A phenylalanine on one helix of Ocr, the DNA-mimicking protein of Escherichia phage T7, is the landmark of this binding site, and a nanobody gathers framework and loop residues around its ring. The structures and effects on binding described here are plausible computed estimates, not measurements.

The target sequence is: MAMSNMTYNNVFDHAYEMLKENIRYDDIRDTDDLHDAIHMAADNAVPHYYADIFSVMASEGIDLEFEDSGLMPDTKDVIRILQARIYEQLTIDLWEDAEDLLNEYLEEVEEYEEDEE

The starting nanobody is: QVQLQESGGGLVQAGGSLRLSCTTSGRTEDIKVLSWFRQAPGEEREFVGAIGWDDDTTYYADSVKGRFTISRDNAKNTFYLQMNSLKTEDTAVYYCAAVVVSESDDSGRFQLYWGQGTQVTVSS

In silico complex, binder last:
Amino acid sequence: MAMSNMTYNNVFDHAYEMLKENIRYDDIRDTDDLHDAIHMAADNAVPHYYADIFSVMASEGIDLEFEDSGLMPDTKDVIRILQARIYEQLTIDLWEDAEDLLNEYLEEVEEYEEDEE
Amino acid sequence: QVQLQESGGGLVQAGGSLRLSCTTSGRTEDIKVLSWFRQAPGEEREFVGAIGWDDDTTYYADSVKGRFTISRDNAKNTFYLQMNSLKTEDTAVYYCAAVVVSESDDSGRFQLYWGQGTQVTVSS
């Protein structure tokens, strides 16, 4: 019936859930400790197949600007730059939500620890 | 600015074949990737395949590999989607698209230009 269609929003939703899991698994309690959790979430969610990269590129939610190296990119460079751009956008967007996710986790943990006392 | 126009859509029986064409015009020198997408009613737009402008390397979605082929005719500014062994799930509006790279002083930009689409209907 419907085929799997990868969009930036689908990729971000996956990364967001992975960040929530990473915070819990590593018991992260301080924003200073979020760097690896965020980058792992982005790395796990970023598409690796050319078809998925093209699908995300065609979706909304991603800014397709790249830093100019002074060289005109060839086709393979374009694909790699798009993948890197998706990864970068994921980290930016995850950081925007990270403090709220951390606070949600901290409230959950504090409520549990209070109930156990 | 790049303009794209699809043609070749229509009604075909399952197991049949159809060839779509996309003619490019305008500032085509900046094109880096030419691609085909499709969209069935109620679905997100789906990648079908692409061809690199510089090296004619082709890329295909898993759902169409072995059945669909992309090719180019640079003399006519046209690229094609040859669709064989068609299935009812291939029914969709097919769009061609061009990935264009343009540069400014400090950065480059990807720009994505779309055709208006052509309907392909595969009957059982």
């Amino acid at each position: 019936m419907a085929m799997s269609n990868m969009t930036y929003n689908n990729v971000f939703d996956h990364a967001y859930e992975m960040l929530k899991e990473n915070i819990r698994y590593d018991d992260i309690r301080d924003t200073d400790d979020l760097h690896d959790a965020i980058h792992m979430a982005a790395d796990n969610a970023v598409p690796h197949y050319y078809a998925d990269i093209f699908s995300v590129m065609a979706s909304e939610g991603i800014d397709l600007e790249f830093e100019d190296s002074g060289l005109m990119p060839d086709t393979k460079d374009v694909i790699r730059i798009l993948q890197a751009r998706i990864y970068e956008q994921l980290t930016i967007d995850l950081w925007e939500d990270a403090e709220d996710l951390l606070n949600e986790y901290l409230e959950e943990v504090e409520e549990y620890e209070e109930d156990e006392e | 600015q790049v303009q794209l126009q699809e043609s070749g859509g229509g009604l075909v029986q399952a197991g049949g074949s159809l060839r779509l064409s996309c003619t490019t015009s305008g500032r085509t020198e900046d094109i880096k990737v030419l691609s085909w997408f499709r969209q069935a009613p109620g679905e997100e737009r789906e990648f079908v395949g692409a061809i690199g402008w510089d090296d004619d390397t082709t890329y295909y979605a898993d759902s169409v590999k072995g059945r669909f082929t992309i090719s180019r005719d640079n003399a006519k500014n046209t690229f094609y989607l040859q669709m064989n062994s068609l299935k009812t799930e291939d029914t969709a509006v097919y769009y061609c698209a061009a990935v264009v790279v343009s540069e400014s002083d400090d950065s480059g930009r990807f720009q994505l230009y779309w055709g208006q689409g052509t309907q392909v209907t595969v009957s059982s």

Numbering is sequential along each chain and follows no antibody scheme. The phenylalanine is target F54. Nearby, the binder's CDR3 loop pairs with the target strand running from I62 to E67. Each variant is compared with the parent sequence, meaning the best design so far.

## G108→Y

Binder G108, in CDR3, shares a backbone hydrogen bond with target F66. According to the prediction, the G108→Y variant binds worse than the parent sequence, so glycine stays. The tyrosine lies against target D68 and the loop from G70 to P73, and its backbone bond moves to D68. The altered pairing may cost more than the added packing returns.

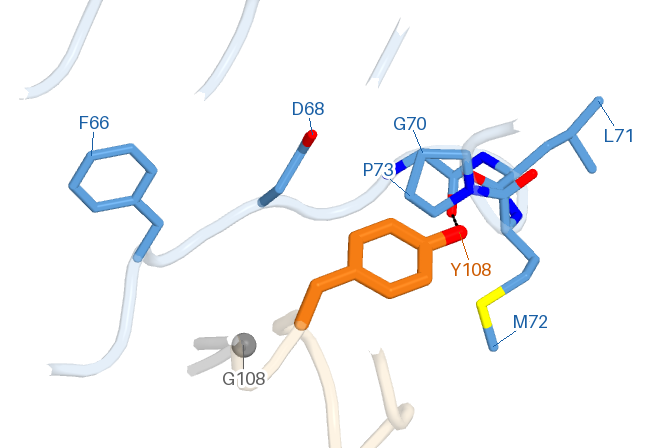
G108→Y, with the old residue in gray, the new one in orange, and target residues including F66, D68 and M72 in blue. Only one of the repeated predictions is pictured each time, with dashes for its possible hydrogen bonds; the text follows the consensus of the predictions, so the two can differ.

## V33→M, D54→H and V99→F

Binder V33 in CDR1 rests on target F54, D54 in CDR2 grazes target D74 and T75, and V99 in CDR3 meets target M57. If all three changes are made, binding is predicted to be comparable, and none is kept. M33 reaches target F54 and V78, the H54 backbone bonds to T75, and F99 meets F54 and L82. The binder shifts and loses other contacts, which may cancel these gains.

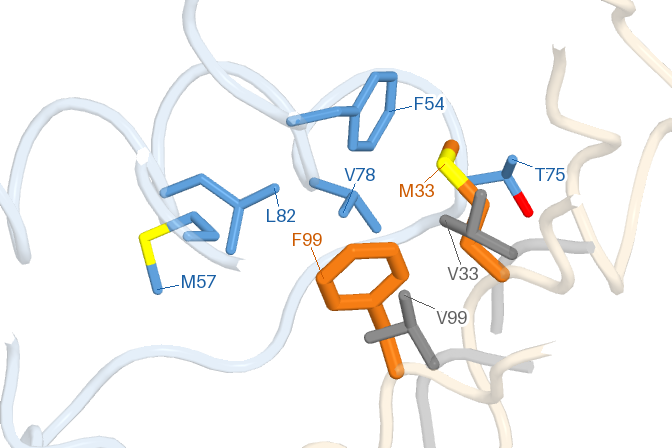
V99→F and V33→M, with target F54, M57, T75, V78 and L82.

## G52→L

Binder G52, in CDR2, only brushes target T75. Compared with the parent sequence, G52→L produces looser predicted binding and is dropped. Leucine packs against T75, but the binder moves and gives up contacts with target F54, S55 and M57. There may be too little room here for a large side chain.

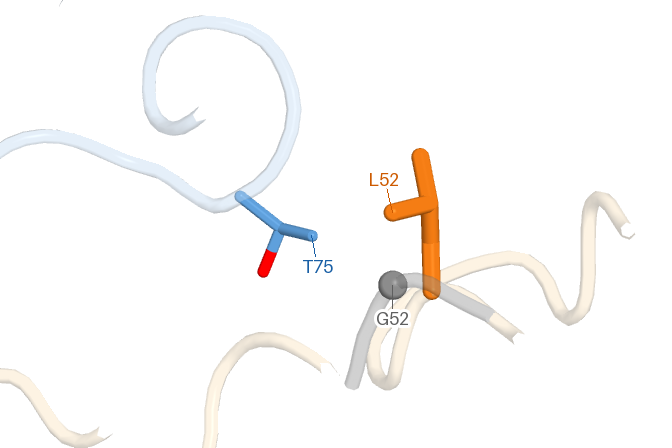
G52→L beside target T75.

## E103→R

Binder E103, in CDR3, holds a negative charge close to target D68, itself negative. E103→R is expected to strengthen the complex, and it enters the parent sequence. Arginine lies against target G70 and M72 and hydrogen-bonds to the G70 backbone. Both these contacts and the relief of charge repulsion plausibly contribute.

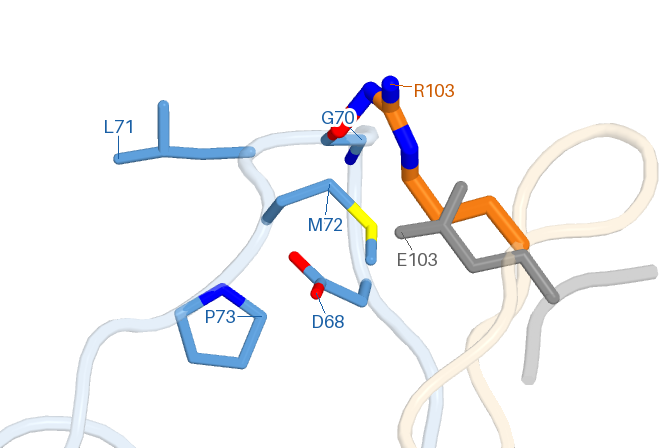
E103→R, with target D68 and the loop from G70 to P73.

## V33→I, S107→R and F110→I

Binder V33 touches target F54, while S107 in CDR3 now skims target F66 to D68. Binder F110, also in CDR3, pairs with the target L64 backbone and sits among L64, F66, V78, I81 and L82. The combined variant is predicted to bind more strongly, and all three changes are carried forward.

I33 adds target T75, V78 and I79, and R107 forms a salt bridge with E65, replacing one made by binder R109. I110 keeps the backbone bond and trades L82 for I62, while binder L112 gains a backbone bond to I62. Longer strand pairing could explain the gain, although no single change can be credited.

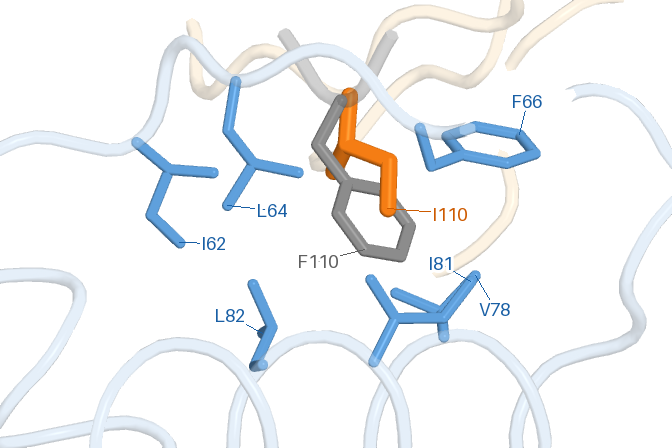
F110→I among target I62, L64, F66, V78, I81 and L82.

## T57→K, G108→Y and I110→L

Binder T57 in CDR2 has no lasting target contact, G108 pairs with target F66, and I110 occupies the hydrophobic patch between strand and helix. With these three changes, predicted binding holds steady, and the parent sequence stands. K57 remains free. Y108 keeps the F66 bond this time and adds loop contacts, whereas L110 no longer packs against L64 and F66. A gain and a loss may be offsetting each other.

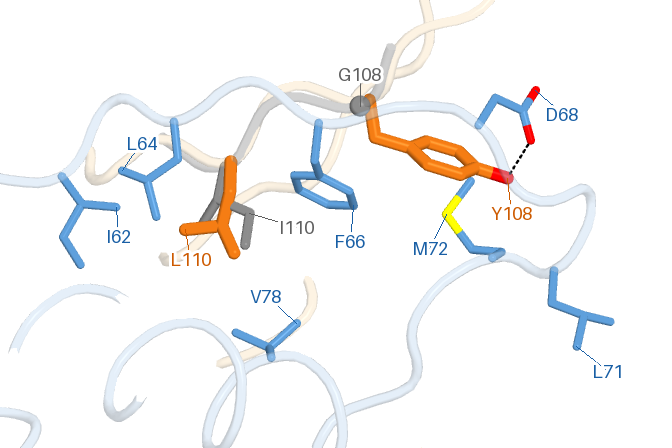
G108→Y and I110→L, with target residues including I62, L64, F66 and D68.

## G108→L

Binder G108 still offers only its backbone bond to target F66. According to the prediction, the G108→L variant binds better, and it becomes the parent sequence. Leucine preserves that bond while settling against target F66, D68 and M72. It probably helps by covering more surface without disturbing the pairing.

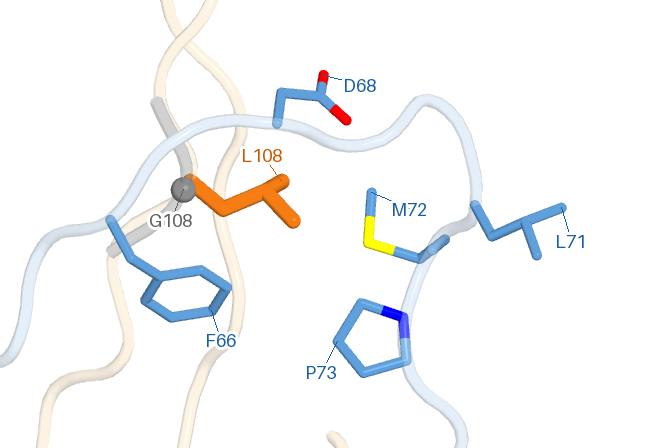
G108→L, with target F66, D68, L71, M72 and P73.

## L108→Y

Binder L108 lies against target F66, D68 and M72. If L108→Y is made, binding is expected to be similar, so leucine remains. Tyrosine retains the F66 backbone bond and exchanges M72 for P73 and I81. Its contrast with the first variant suggests that tyrosine is acceptable when the surrounding CDR3 holds the pairing in place.

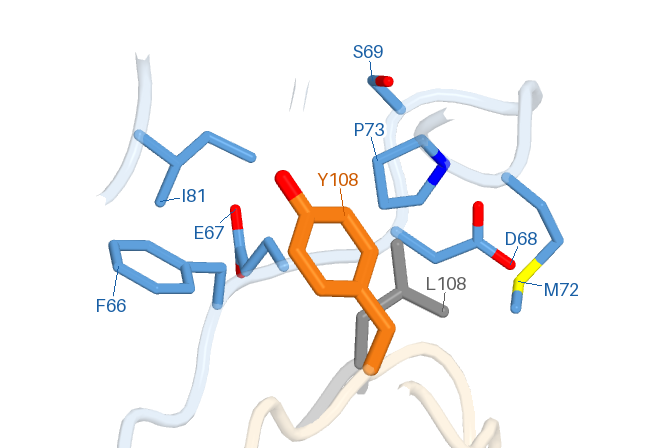
L108→Y, with target residues including F66, D68, M72, P73 and I81.

## D30→I, V99→I and Q111→S

Binder D30 in CDR1 has no stable partner. In CDR3, V99 just reaches target I62 and V78, and Q111 rests on target D63. Relative to the parent sequence, these changes produce equivalent predicted binding and are not retained. I30 stays unengaged, I99 packs against target F54 and I62, and S111 largely lets go of D63. The contacts seem to be redistributed with no net benefit.

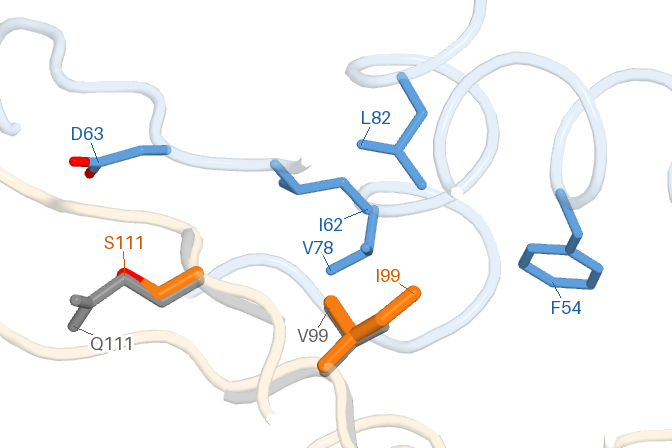
V99→I and Q111→S, with target F54, I62, D63, V78 and L82.

## Q111→F

Binder Q111 sets a polar side chain against target D63. Q111→F is expected to weaken the complex, and glutamine stays. The ring still touches D63, but binder L112 loses its backbone bond to target I62, and binder I33 loses T75 and I79. A bulky nonpolar group beside this acid may unsettle the end of the paired strand.

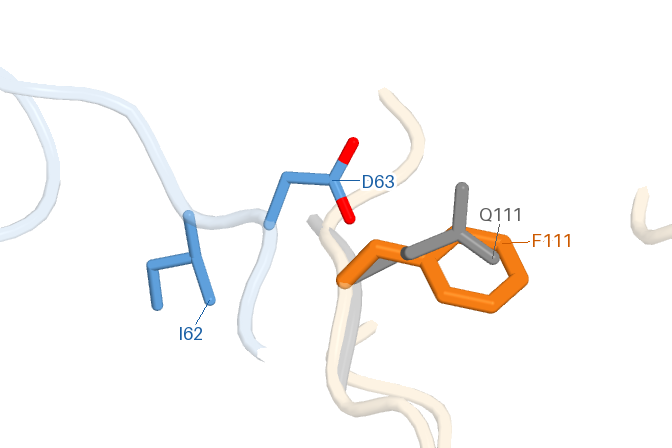
Q111→F beside target I62 and D63.

## I33→V

Binder I33 contacts target F54, T75, V78 and I79. The I33→V variant is predicted to bind about as strongly, and the parent sequence keeps isoleucine. Valine holds only F54, so the extra reach appears dispensable. This reversal suggests that the earlier triple variant owes more to its CDR3 changes.

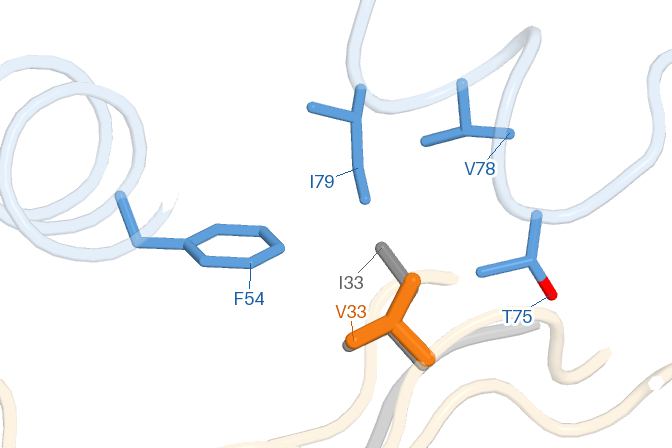
I33→V, with target F54, T75, V78 and I79.

## K32→I, G52→Y and L108→Y

Binder K32 in CDR1 hydrogen-bonds to target P73 and T75 and leans on V78. Binder G52 grazes target T75, and L108 covers F66, D68 and M72. With these changes, modelled binding deteriorates, and all are discarded.

I32 keeps only V78, Y52 meets target Y50 and T75, and Y108 spreads along the loop with its F66 bond intact. Binder I33 is displaced from F54, V78 and I79. Since L108→Y alone is neutral, the likelier causes are crowding at position 52 or the lost bonds at position 32.

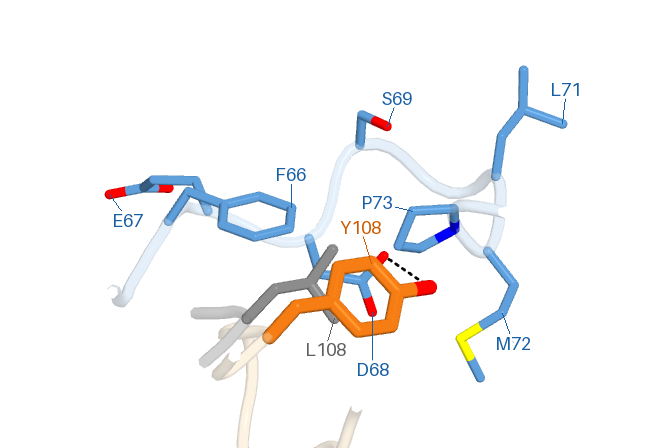
L108→Y, with target residues including F66, D68, L71, M72 and P73.

## K32→R

Binder K32 bonds to the target P73 backbone, holds T75 through its own backbone and touches V78. According to the prediction, the K32→R variant binds much like the parent sequence, which is retained. Arginine preserves these interactions and adds contact with target D74, so either long basic residue seems to serve.

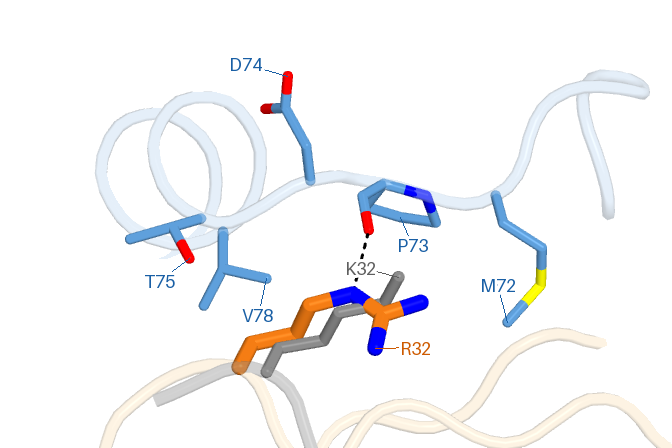
K32→R, with target M72, P73, D74, T75 and V78.

## R109→Y, I110→F and L112→W

In the binder's CDR3, R109 forms a salt bridge with target D63, I110 pairs with L64 and packs against I62, F66 and I81, and L112 pairs with I62. If these three aromatic changes are made, binding is expected to be far poorer, and the variant is set aside.

Y109 rests on target E65 without the salt bridge. F110 keeps its L64 bond, while W112 meets M57 and I62 and replaces the backbone pairing with other bonds to I62 and D63. Lost charge complementarity and a distorted strand are plausible causes, but the individual effects cannot be separated.

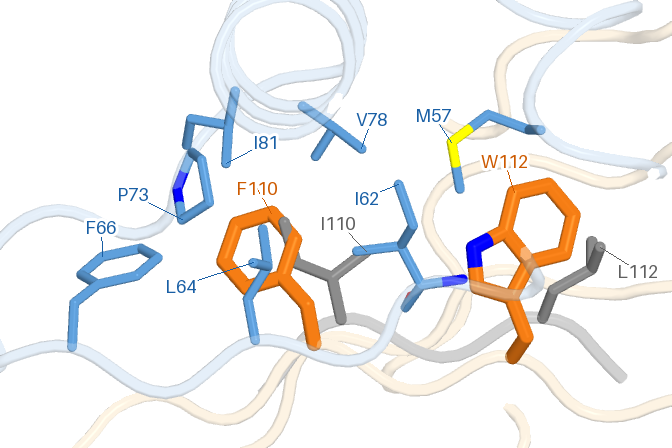
I110→F and L112→W, with target residues including M57, I62, L64, F66 and I81.

## The resulting design

The best design carries V33→I, E103→R, S107→R, G108→L and F110→I. It is predicted to bind far better than the starting nanobody, with moderate confidence in the modelled interface.

Its sequence is: QVQLQESGGGLVQAGGSLRLSCTTSGRTEDIKILSWFRQAPGEEREFVGAIGWDDDTTYYADSVKGRFTISRDNAKNTFYLQMNSLKTEDTAVYYCAAVVVSRSDDRLRIQLYWGQGTQVTVSS

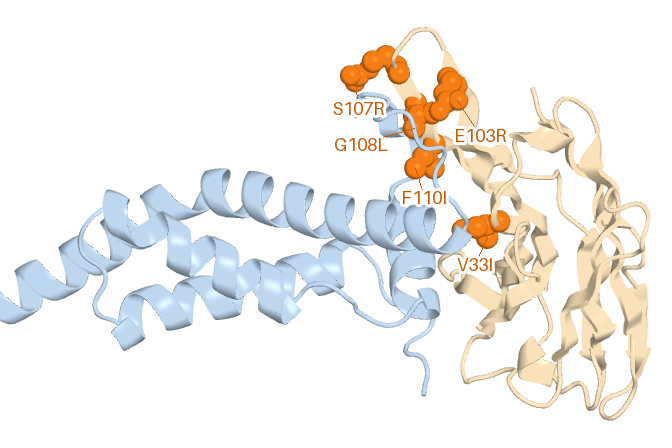
The final complex, with the target in pale blue, the binder in pale orange and the side chains that differ from the start as orange spheres.

The predictions favor a CDR3 that pairs along the target strand, with binder positions 108, 110 and 112 bonded to the backbones of target F66, L64 and I62. Leucine suits 108, as does tyrosine when the pairing holds, and the best design has aliphatic residues at 110 and 112. The target's acids appear to prefer basic or polar neighbours: in the final model, binder R103 forms a salt bridge with D68, R109 forms one with D63, R107 lies against E65, and Q111 rests on D63.

Around target F54, the favored design keeps a hydrophobic cradle of binder F37, F47 and A50, with isoleucine or valine at 33. Lysine or arginine at 32 reaches the target P73 backbone. The predictions argue against an acid at 103, bulk at 52, phenylalanine at 111, and aromatic residues placed together at 109, 110 and 112. Extra contact seems worthwhile chiefly when it leaves the backbone pairing intact.